# A minibinder against 2-amino-4-hydroxy-6-hydroxymethyldihydropteridine diphosphokinase

The surface covered by the binder comprised one face of a target helix, a neighbouring acidic strand and the loops around them. The target was 2-amino-4-hydroxy-6-hydroxymethyldihydropteridine diphosphokinase, a folate biosynthesis enzyme from Bacillota, and the binder was a 65-residue protein that met it with two helices. All structures and outcomes here were predicted computationally and were not verified by measurement.

Target sequence: MADYYIGLGANLGDRESLLAAAIREIRKIPGLTVSALSSLYETPPWGKTDQPVFYNAVVAVETQLPPERMLHLCLAVEAKLGRVRREKWGARTIDLDILWHRRDVHTAELQIPHPYLTERAFVLVPLCELSPQLPIKGKRASEWLSLLPDAEKIKK

Starting binder sequence: RKEELEEELRKVMEFFIEMQEILLQLVESPGTSPEARRKFIRAAARVRRMRKRAIREFSRALEEQ

Predicted structure:
Amino acid sequence: MADYYIGLGANLGDRESLLAAAIREIRKIPGLTVSALSSLYETPPWGKTDQPVFYNAVVAVETQLPPERMLHLCLAVEAKLGRVRREKWGARTIDLDILWHRRDVHTAELQIPHPYLTERAFVLVPLCELSPQLPIKGKRASEWLSLLPDAEKIKK
Amino acid sequence: RKEELEEELRKVMEFFIEMQEILLQLVESPGTSPEARRKFIRAAARVRRMRKRAIREFSRALEEQ
Repeated sequence: MADYYIGLGANLGDRESLLAAAIREIRKIPGLTVSALSSLYETPPWGKTDQPVFYNAVVAVETQLPPERMLHLCLAVEAKLGRVRREKWGARTIDLDILWHRRDVHTAELQIPHPYLTERAFVLVPLCELSPQLPIKGKRASEWLSLLPDAEKIKK
Repeated sequence: RKEELEEELRKVMEFFIEMQEILLQLVESPGTSPEARRKFIRAAARVRRMRKRAIREFSRALEEQ
């Protein structure tokens, strides 16, 4: 069981390269160790199958950084990687969501566990790859996943 | 039509990314009080939520093409 689980999502541009860049930026953070990476998963957007797909992964991290600092660092990685020069293909978008931490957080700027953690197969599938027994709101991650009808749509 | 939607999304995303970056620069400024720092992080998180909403809405519009 890691200190944090971070969800990574990309839906524009070269999504595989963007996810790899996000992992590299996370690894550069002082006092933080990436202890596990999930496989890369494809998720269709909003039910339609012929539209751009999301690429999702989960990273497990070990760190003593408090949640507010983690939020700041995730926001900074998003901003750094979301910038695109004008002479190149348009804006790229990468999302880093703090999914889980050993201690719950409920502030104006941050909710941990993530509000949609138990409702989204594209998060629970990669999370369960890393930690199927992770306790979330009184159930294991695998139990939450078993309640979602769309889990079969998430492909590696 | 699709090209117009993608260009509009590109402009909107550039704006939100720039706003998020500026707010984080204020967070990192040596003169920023702890109270101001929290407010700037909160604002950056709000801008992030607006950015995610915009992507969702444009993705829906692209599906309708």

Each mutant was made from the parent sequence, meaning the best design up to that point, and was compared with it. Edits came in pairs, so their individual effects could only be inferred.

## The acidic patch and its surroundings

The first mutant was Gln20Glu + Glu63Leu. Binder Gln20 had hydrogen-bonded to the backbone of target Leu75 and rested on Ala79, while binder Glu63 had touched target Gln51. The mutant underperformed in silico, and no reliable binding arrangement emerged. Glutamate cannot normally donate a hydrogen bond to a backbone carbonyl, which may have contributed.

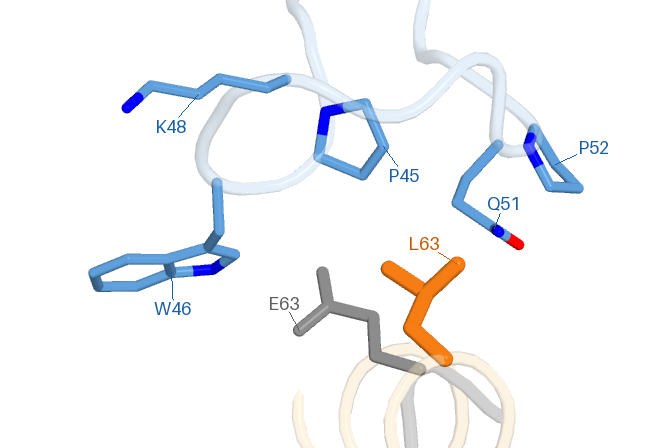
Glu63Leu near target Trp46, Gln51 and Pro52, with the old side chain in gray, the new one in orange and target residues in blue. Throughout, dashed lines are the polar contacts of just the one model drawn; some don't hold up in repeat predictions, and the text doesn't count them.

In Arg48Gln + Leu62Ser, binder Leu62 had no steady partner. Binder Arg48 had lain against target Leu75, hydrogen-bonded to the Leu96 backbone and formed salt bridges with Glu78 and Asp97, which made up an acidic patch with Asp95. The predicted effect was about neutral, and the parent sequence stayed. Gln48 kept the same partners, with hydrogen bonds replacing the salt bridges, and Ser62 only grazed target Lys48. A neutral hydrogen-bond donor apparently could stand in for arginine.

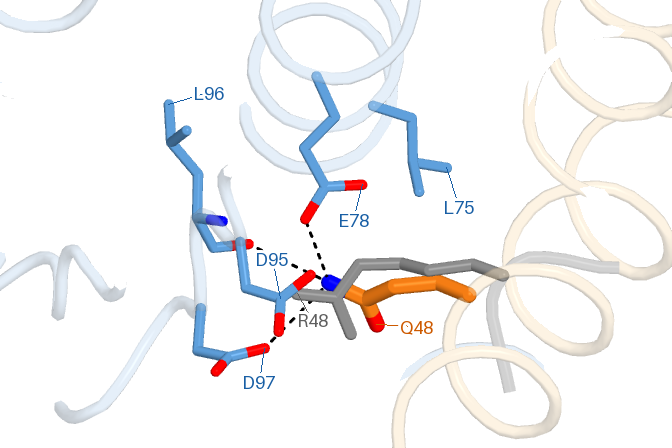
Arg48Gln beside target Leu75, Glu78, Leu96 and Asp97.

Arg38Tyr + Lys52Arg replaced an arginine that had leaned on target Glu68 and a lysine that had touched target Asp95 and paired with Asp97. The modelled interface deteriorated, leaving the binder's position uncertain. Losing a positive charge near Glu68 or placing a bulkier one by the aspartates could have been responsible.

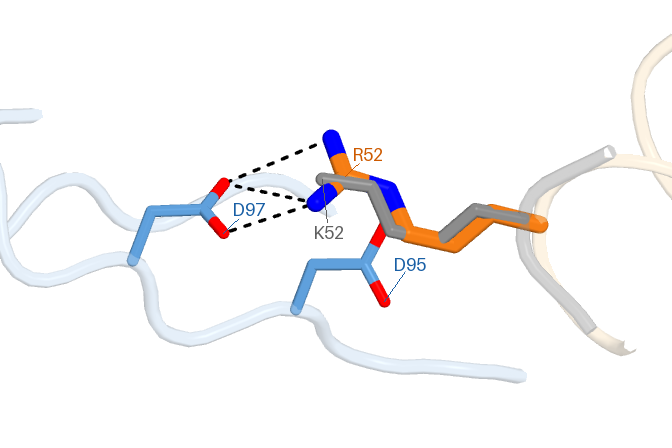
Lys52Arg beside target Asp95 and Asp97.

Arg48Lys + Glu63Met altered the arginine in the acidic patch and the glutamate next to target Gln51. By the score, this mutant was about level with the parent sequence, and it was not carried forward. Binder Lys48 reproduced the arginine's salt bridges and backbone hydrogen bond, which probably explained the tolerance. Met63 reached target Trp46 as well as Gln51. Elsewhere, binder Ile55 met target Asn11, while binder Gln20 left target Ala79.

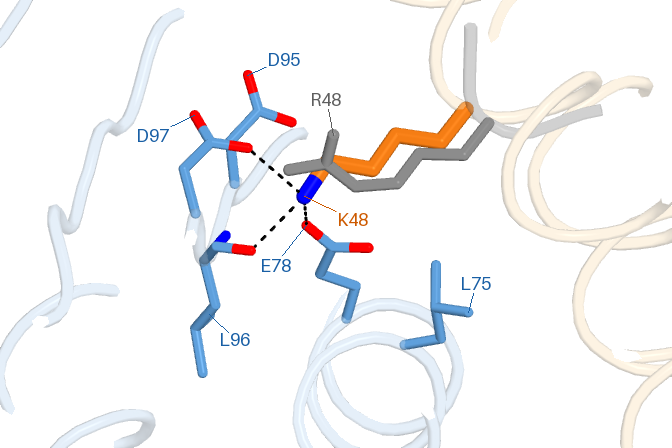
Arg48Lys among target Leu75, Glu78, Leu96 and Asp97.

## Along the target helix

Glu21Arg + Ile41Val involved both ends of the target helix. Binder Glu21 had formed a salt bridge with target Arg83, and binder Ile41 had sat against target Glu68 and Leu71. This mutant was expected to be a weaker binder, and it could not be placed with confidence. Repulsion between Arg21 and target Arg83 was one plausible cause, and poorer packing by the smaller valine was another.

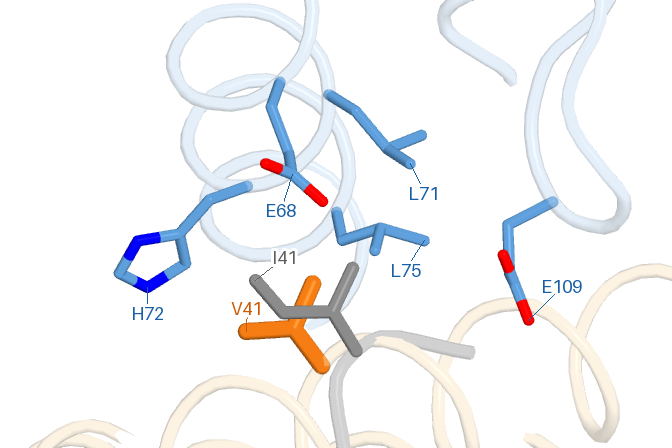
Ile41Val facing target Glu68, Leu71, His72 and Leu75.

Arg38Asn + Arg48Tyr exchanged the arginines that had contacted target Glu68 and the acidic patch. The predicted effect was negative, with no dependable model of the complex. A rigid ring may have fitted the patch less well than the flexible arginine, lysine or glutamine, although the edit at binder position 38 could also have mattered.

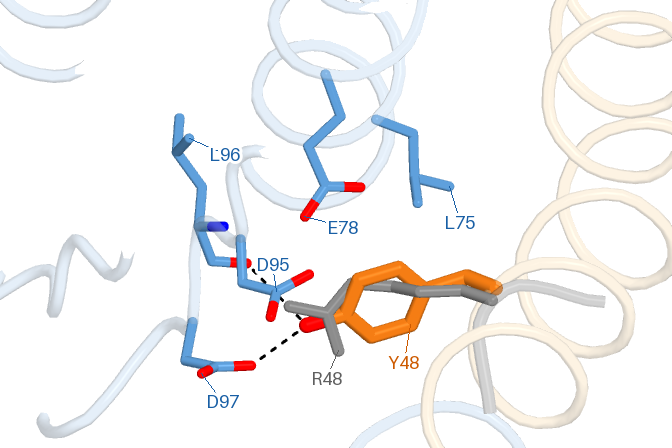
Arg48Tyr near target Leu75, Glu78, Asp95 and Asp97.

Gln20Lys + Glu21Pro changed adjacent residues that had engaged the target's Leu75 backbone, Ala79 and Arg83. The mutant was inferior by the score and had no well-defined placement. Proline lacks the backbone NH needed for helical hydrogen bonding, so it may have distorted the binder's first helix as well as removing the salt bridge.

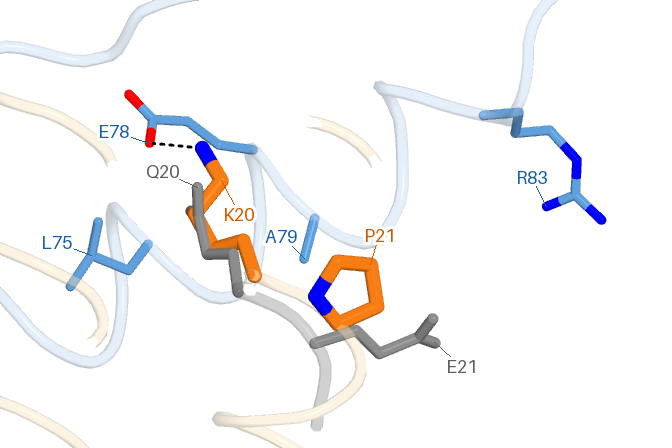
Gln20Lys + Glu21Pro opposite target Leu75, Glu78, Ala79 and Arg83.

In Glu28Arg + Arg51Asn, the old glutamate had hydrogen-bonded to target His72. The old arginine had paired with target Glu78 and Asp95 and hydrogen-bonded to Thr93. Performance in silico was essentially unchanged, so the parent sequence was retained. Arg28 only brushed His72, Asn51 found no lasting partner, and binder Ile41 gained contact with His72. These contacts did not explain why losing the salt bridges cost so little.

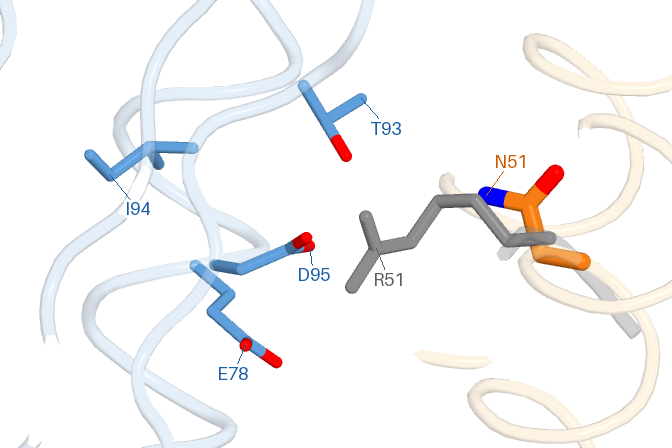
Arg51Asn near target Glu78, Thr93 and Asp95.

Ile41Phe + Glu63Tyr replaced the isoleucine on target Glu68 and Leu71 and the glutamate on target Gln51. The modelled interface improved, and this mutant became the parent sequence. Phe41 kept the old partners and extended to target His72 and Leu75, while Tyr63 lay against target Trp46. The phenyl ring probably covered the helix face more fully, though the tyrosine may have shared the credit.

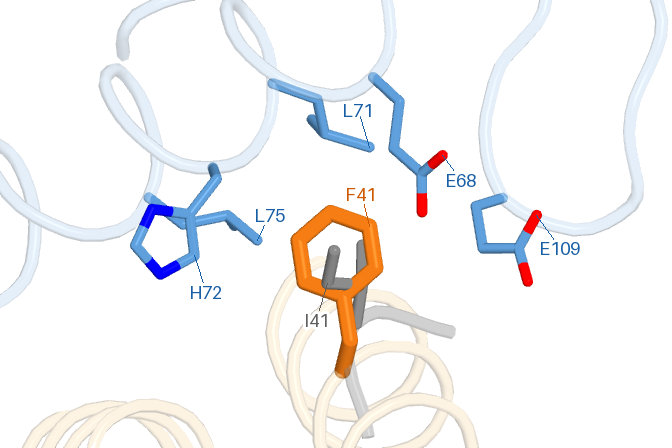
Ile41Phe facing target Glu68, Leu71, His72 and Leu75.

## The helix end and the flanking loops

Met13Trp + Glu21Trp changed a methionine that had touched the target loop at Ala91 and Thr93, and the glutamate paired with target Arg83. The mutant outperformed the parent sequence in silico by a wide margin and replaced it. Trp13 spread over target Gly82, Ala91, Arg92 and Thr93 and hydrogen-bonded to the Ala91 backbone. Trp21 covered target Ala79, Lys80 and Arg83, while binder Glu18 took over the salt bridge. The pair therefore seemed to bury more surface without leaving Arg83 unpaired, although binder Phe41 lost touch with target Leu75.

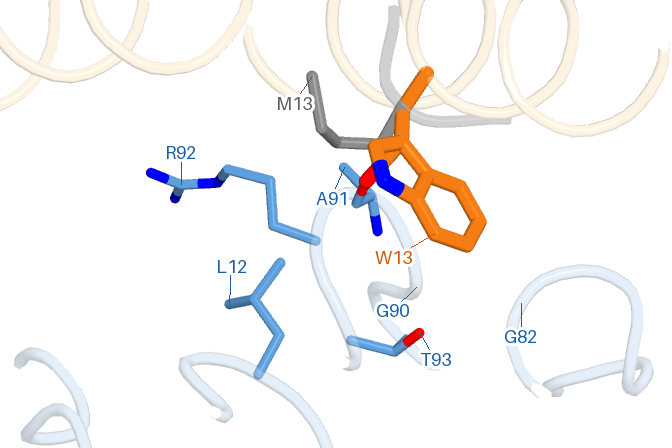
Met13Trp beside target Gly82, Ala91, Arg92 and Thr93.

In Arg51Ala + Tyr63Gln, the arginine had bridged target Glu78 and Asp95, and the tyrosine had by then settled against target Gln51 and Trp89. The predicted effect was strongly negative, and no trustworthy complex was obtained. Loss of the salt bridges, the aromatic packing or both may have been the cause. Asparagine had been tolerated at binder position 51 in an earlier background, so the arginine could not be called essential.

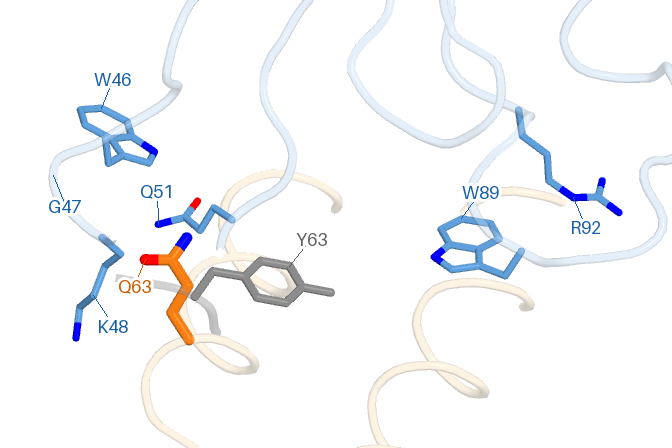
Tyr63Gln near target Trp46, Gln51 and Trp89.

Arg42Lys + Lys52His altered the salt-bridge partners of target Glu109 and Asp97, respectively. The result was expected to be a weaker binder. Lys42 still touched Glu109 and His52 hydrogen-bonded to target Asp95, but both salt bridges were gone. The shorter reach of lysine and the mostly neutral state of histidine were likely reasons.

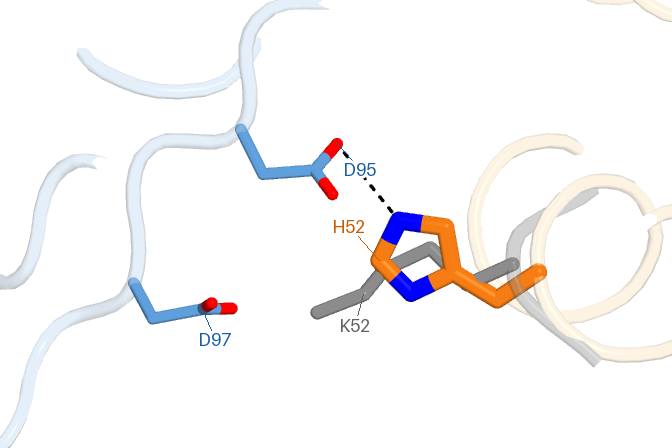
Lys52His beside target Asp95 and Asp97.

Ala44Ile + Arg49Val changed an alanine with no consistent target contact and an arginine that had only skimmed target Ala108 and Glu109. The modelled interface deteriorated sharply. Ile44 reached target Leu75, and Val49 had no stable partner. On the binder's first helix, Gln20, Trp21 and Leu24 lost their respective contacts with target Ala79, Lys80 and Ala76. Despite some new contacts elsewhere, the added bulk may have shifted that helix out of place.

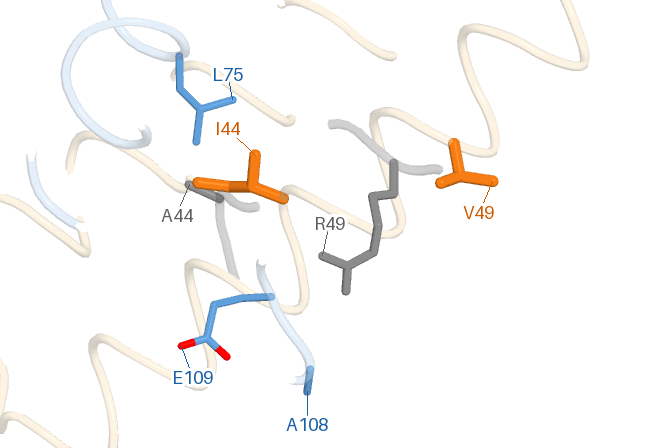
Ala44Ile + Arg49Val near target Leu75, Ala108 and Glu109.

Arg10Gln + Gln20Phe replaced an arginine that had lain along target Trp89, Gly90 and Ala91, and a glutamine that had hydrogen-bonded to target Glu78 and the Leu75 backbone. This mutant was far inferior by the score, and its binding mode was unresolved. Phenylalanine could supply neither hydrogen bond. Together with the glutamate and lysine mutants, this suggested a preference for a neutral amide at binder position 20, though none isolated the effect.

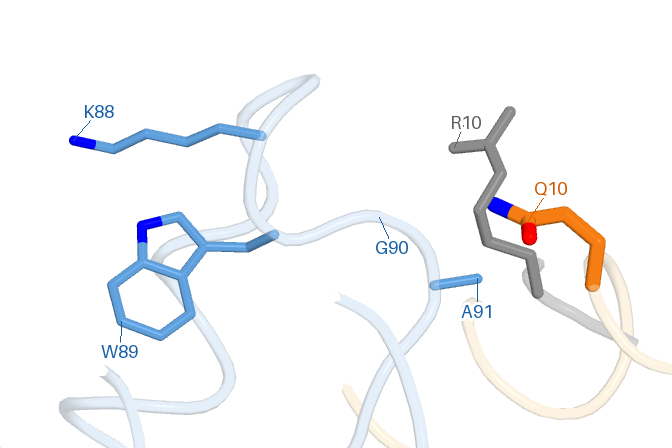
Arg10Gln beside target Trp89, Gly90 and Ala91.

## Between the helix and the strand

In Ile17Tyr + Ile55Phe, binder Ile17 had touched target Ala79, Gly82 and Arg83, and binder Ile55 had touched target Arg92. The mutant was expected to be a stronger binder and became the parent sequence. Tyr17 additionally reached target Glu78, Thr93 and Ile94, hydrogen-bonding to the Ile94 backbone. Phe55 nestled against target Asn11, Phe54 and Thr93. Both rings probably filled space beyond the reach of isoleucine, with the tyrosine hydroxyl providing a polar anchor on the strand.

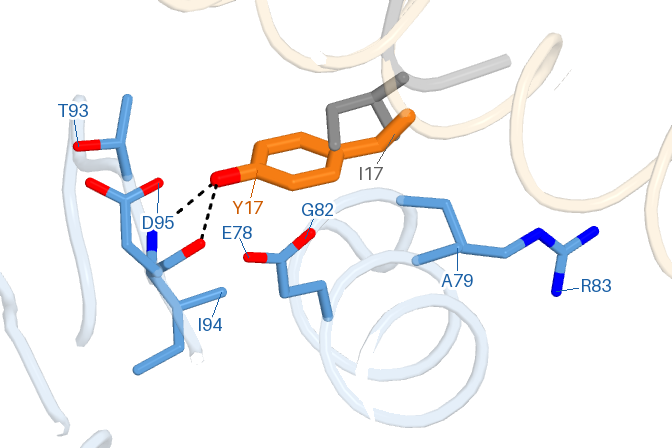
Ile17Tyr among target Glu78, Gly82, Arg83, Thr93 and Ile94.

Trp13Leu + Arg48Lys changed the tryptophan, by then touching target Arg92 and Thr93, and the arginine in the acidic patch. The predicted effect was positive, and both edits were kept. Leu13 rested on target Ala91 and Thr93, binder Lys48 preserved the arginine's contacts, and binder Arg10 gained contact with target Gly90. Arg48Lys had earlier been part of a neutral pair, which hinted at a role for the leucine without proving it. With binder Tyr17 nearby, a smaller side chain at position 13 may have fitted more easily.

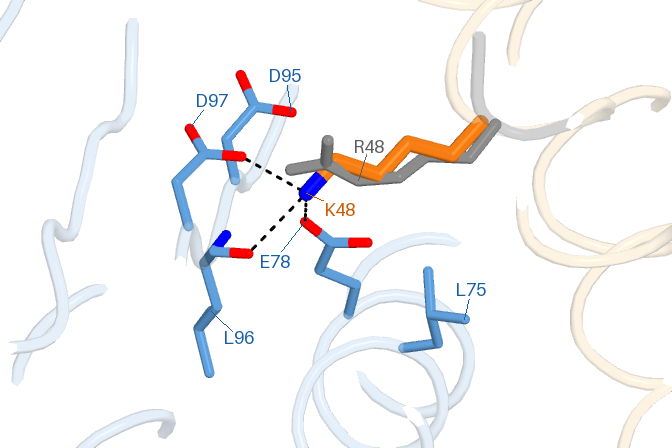
Arg48Lys beside target Glu78, Asp95, Leu96 and Asp97.

## The interface as a whole

The last mutant was the best design overall and far outperformed the starting sequence in silico. It carried Met13Leu + Ile17Tyr + Glu21Trp + Ile41Phe + Arg48Lys + Ile55Phe + Glu63Tyr, and its interface was predicted with confidence.

Final binder sequence: RKEELEEELRKVLEFFYEMQWILLQLVESPGTSPEARRKFFRAAARVKRMRKRAFREFSRALYEQ

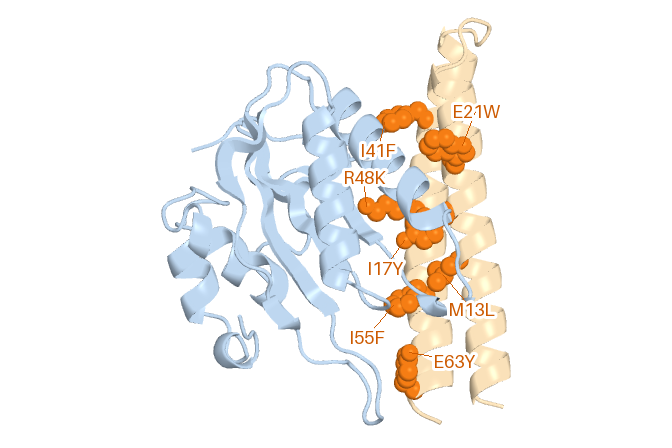
The whole final complex, with the target in pale blue, the binder in pale orange and the side chains that differ from the start as orange spheres.

On the binder's first helix, the predictions favored tyrosine at position 17 to span the target's helix and strand, and tryptophan at 21 to cover the helix end, with Glu18 pairing with target Arg83. They also favored keeping Gln20 for its hydrogen bonds. Position 13 suited a hydrophobic side chain against the target loop, with leucine sufficient once Tyr17 was present.

On the second helix, they favored aromatic rings at position 41 against target Leu71 and His72, at 55 against target Asn11 and Phe54, and at 63 by target Gln51. The acidic patch was met by flexible, positively charged side chains at binder positions 48, 51 and 52, although glutamine at 48 and asparagine at 51 were tolerated in the starting background.

Subject to the caveat that every edit had a partner, the predictions argued against replacing binder Gln20, placing arginine or proline at 21, shrinking 41, adding bulk at 44, putting a ring at 48, or giving up the salt bridge from Lys52 to target Asp97.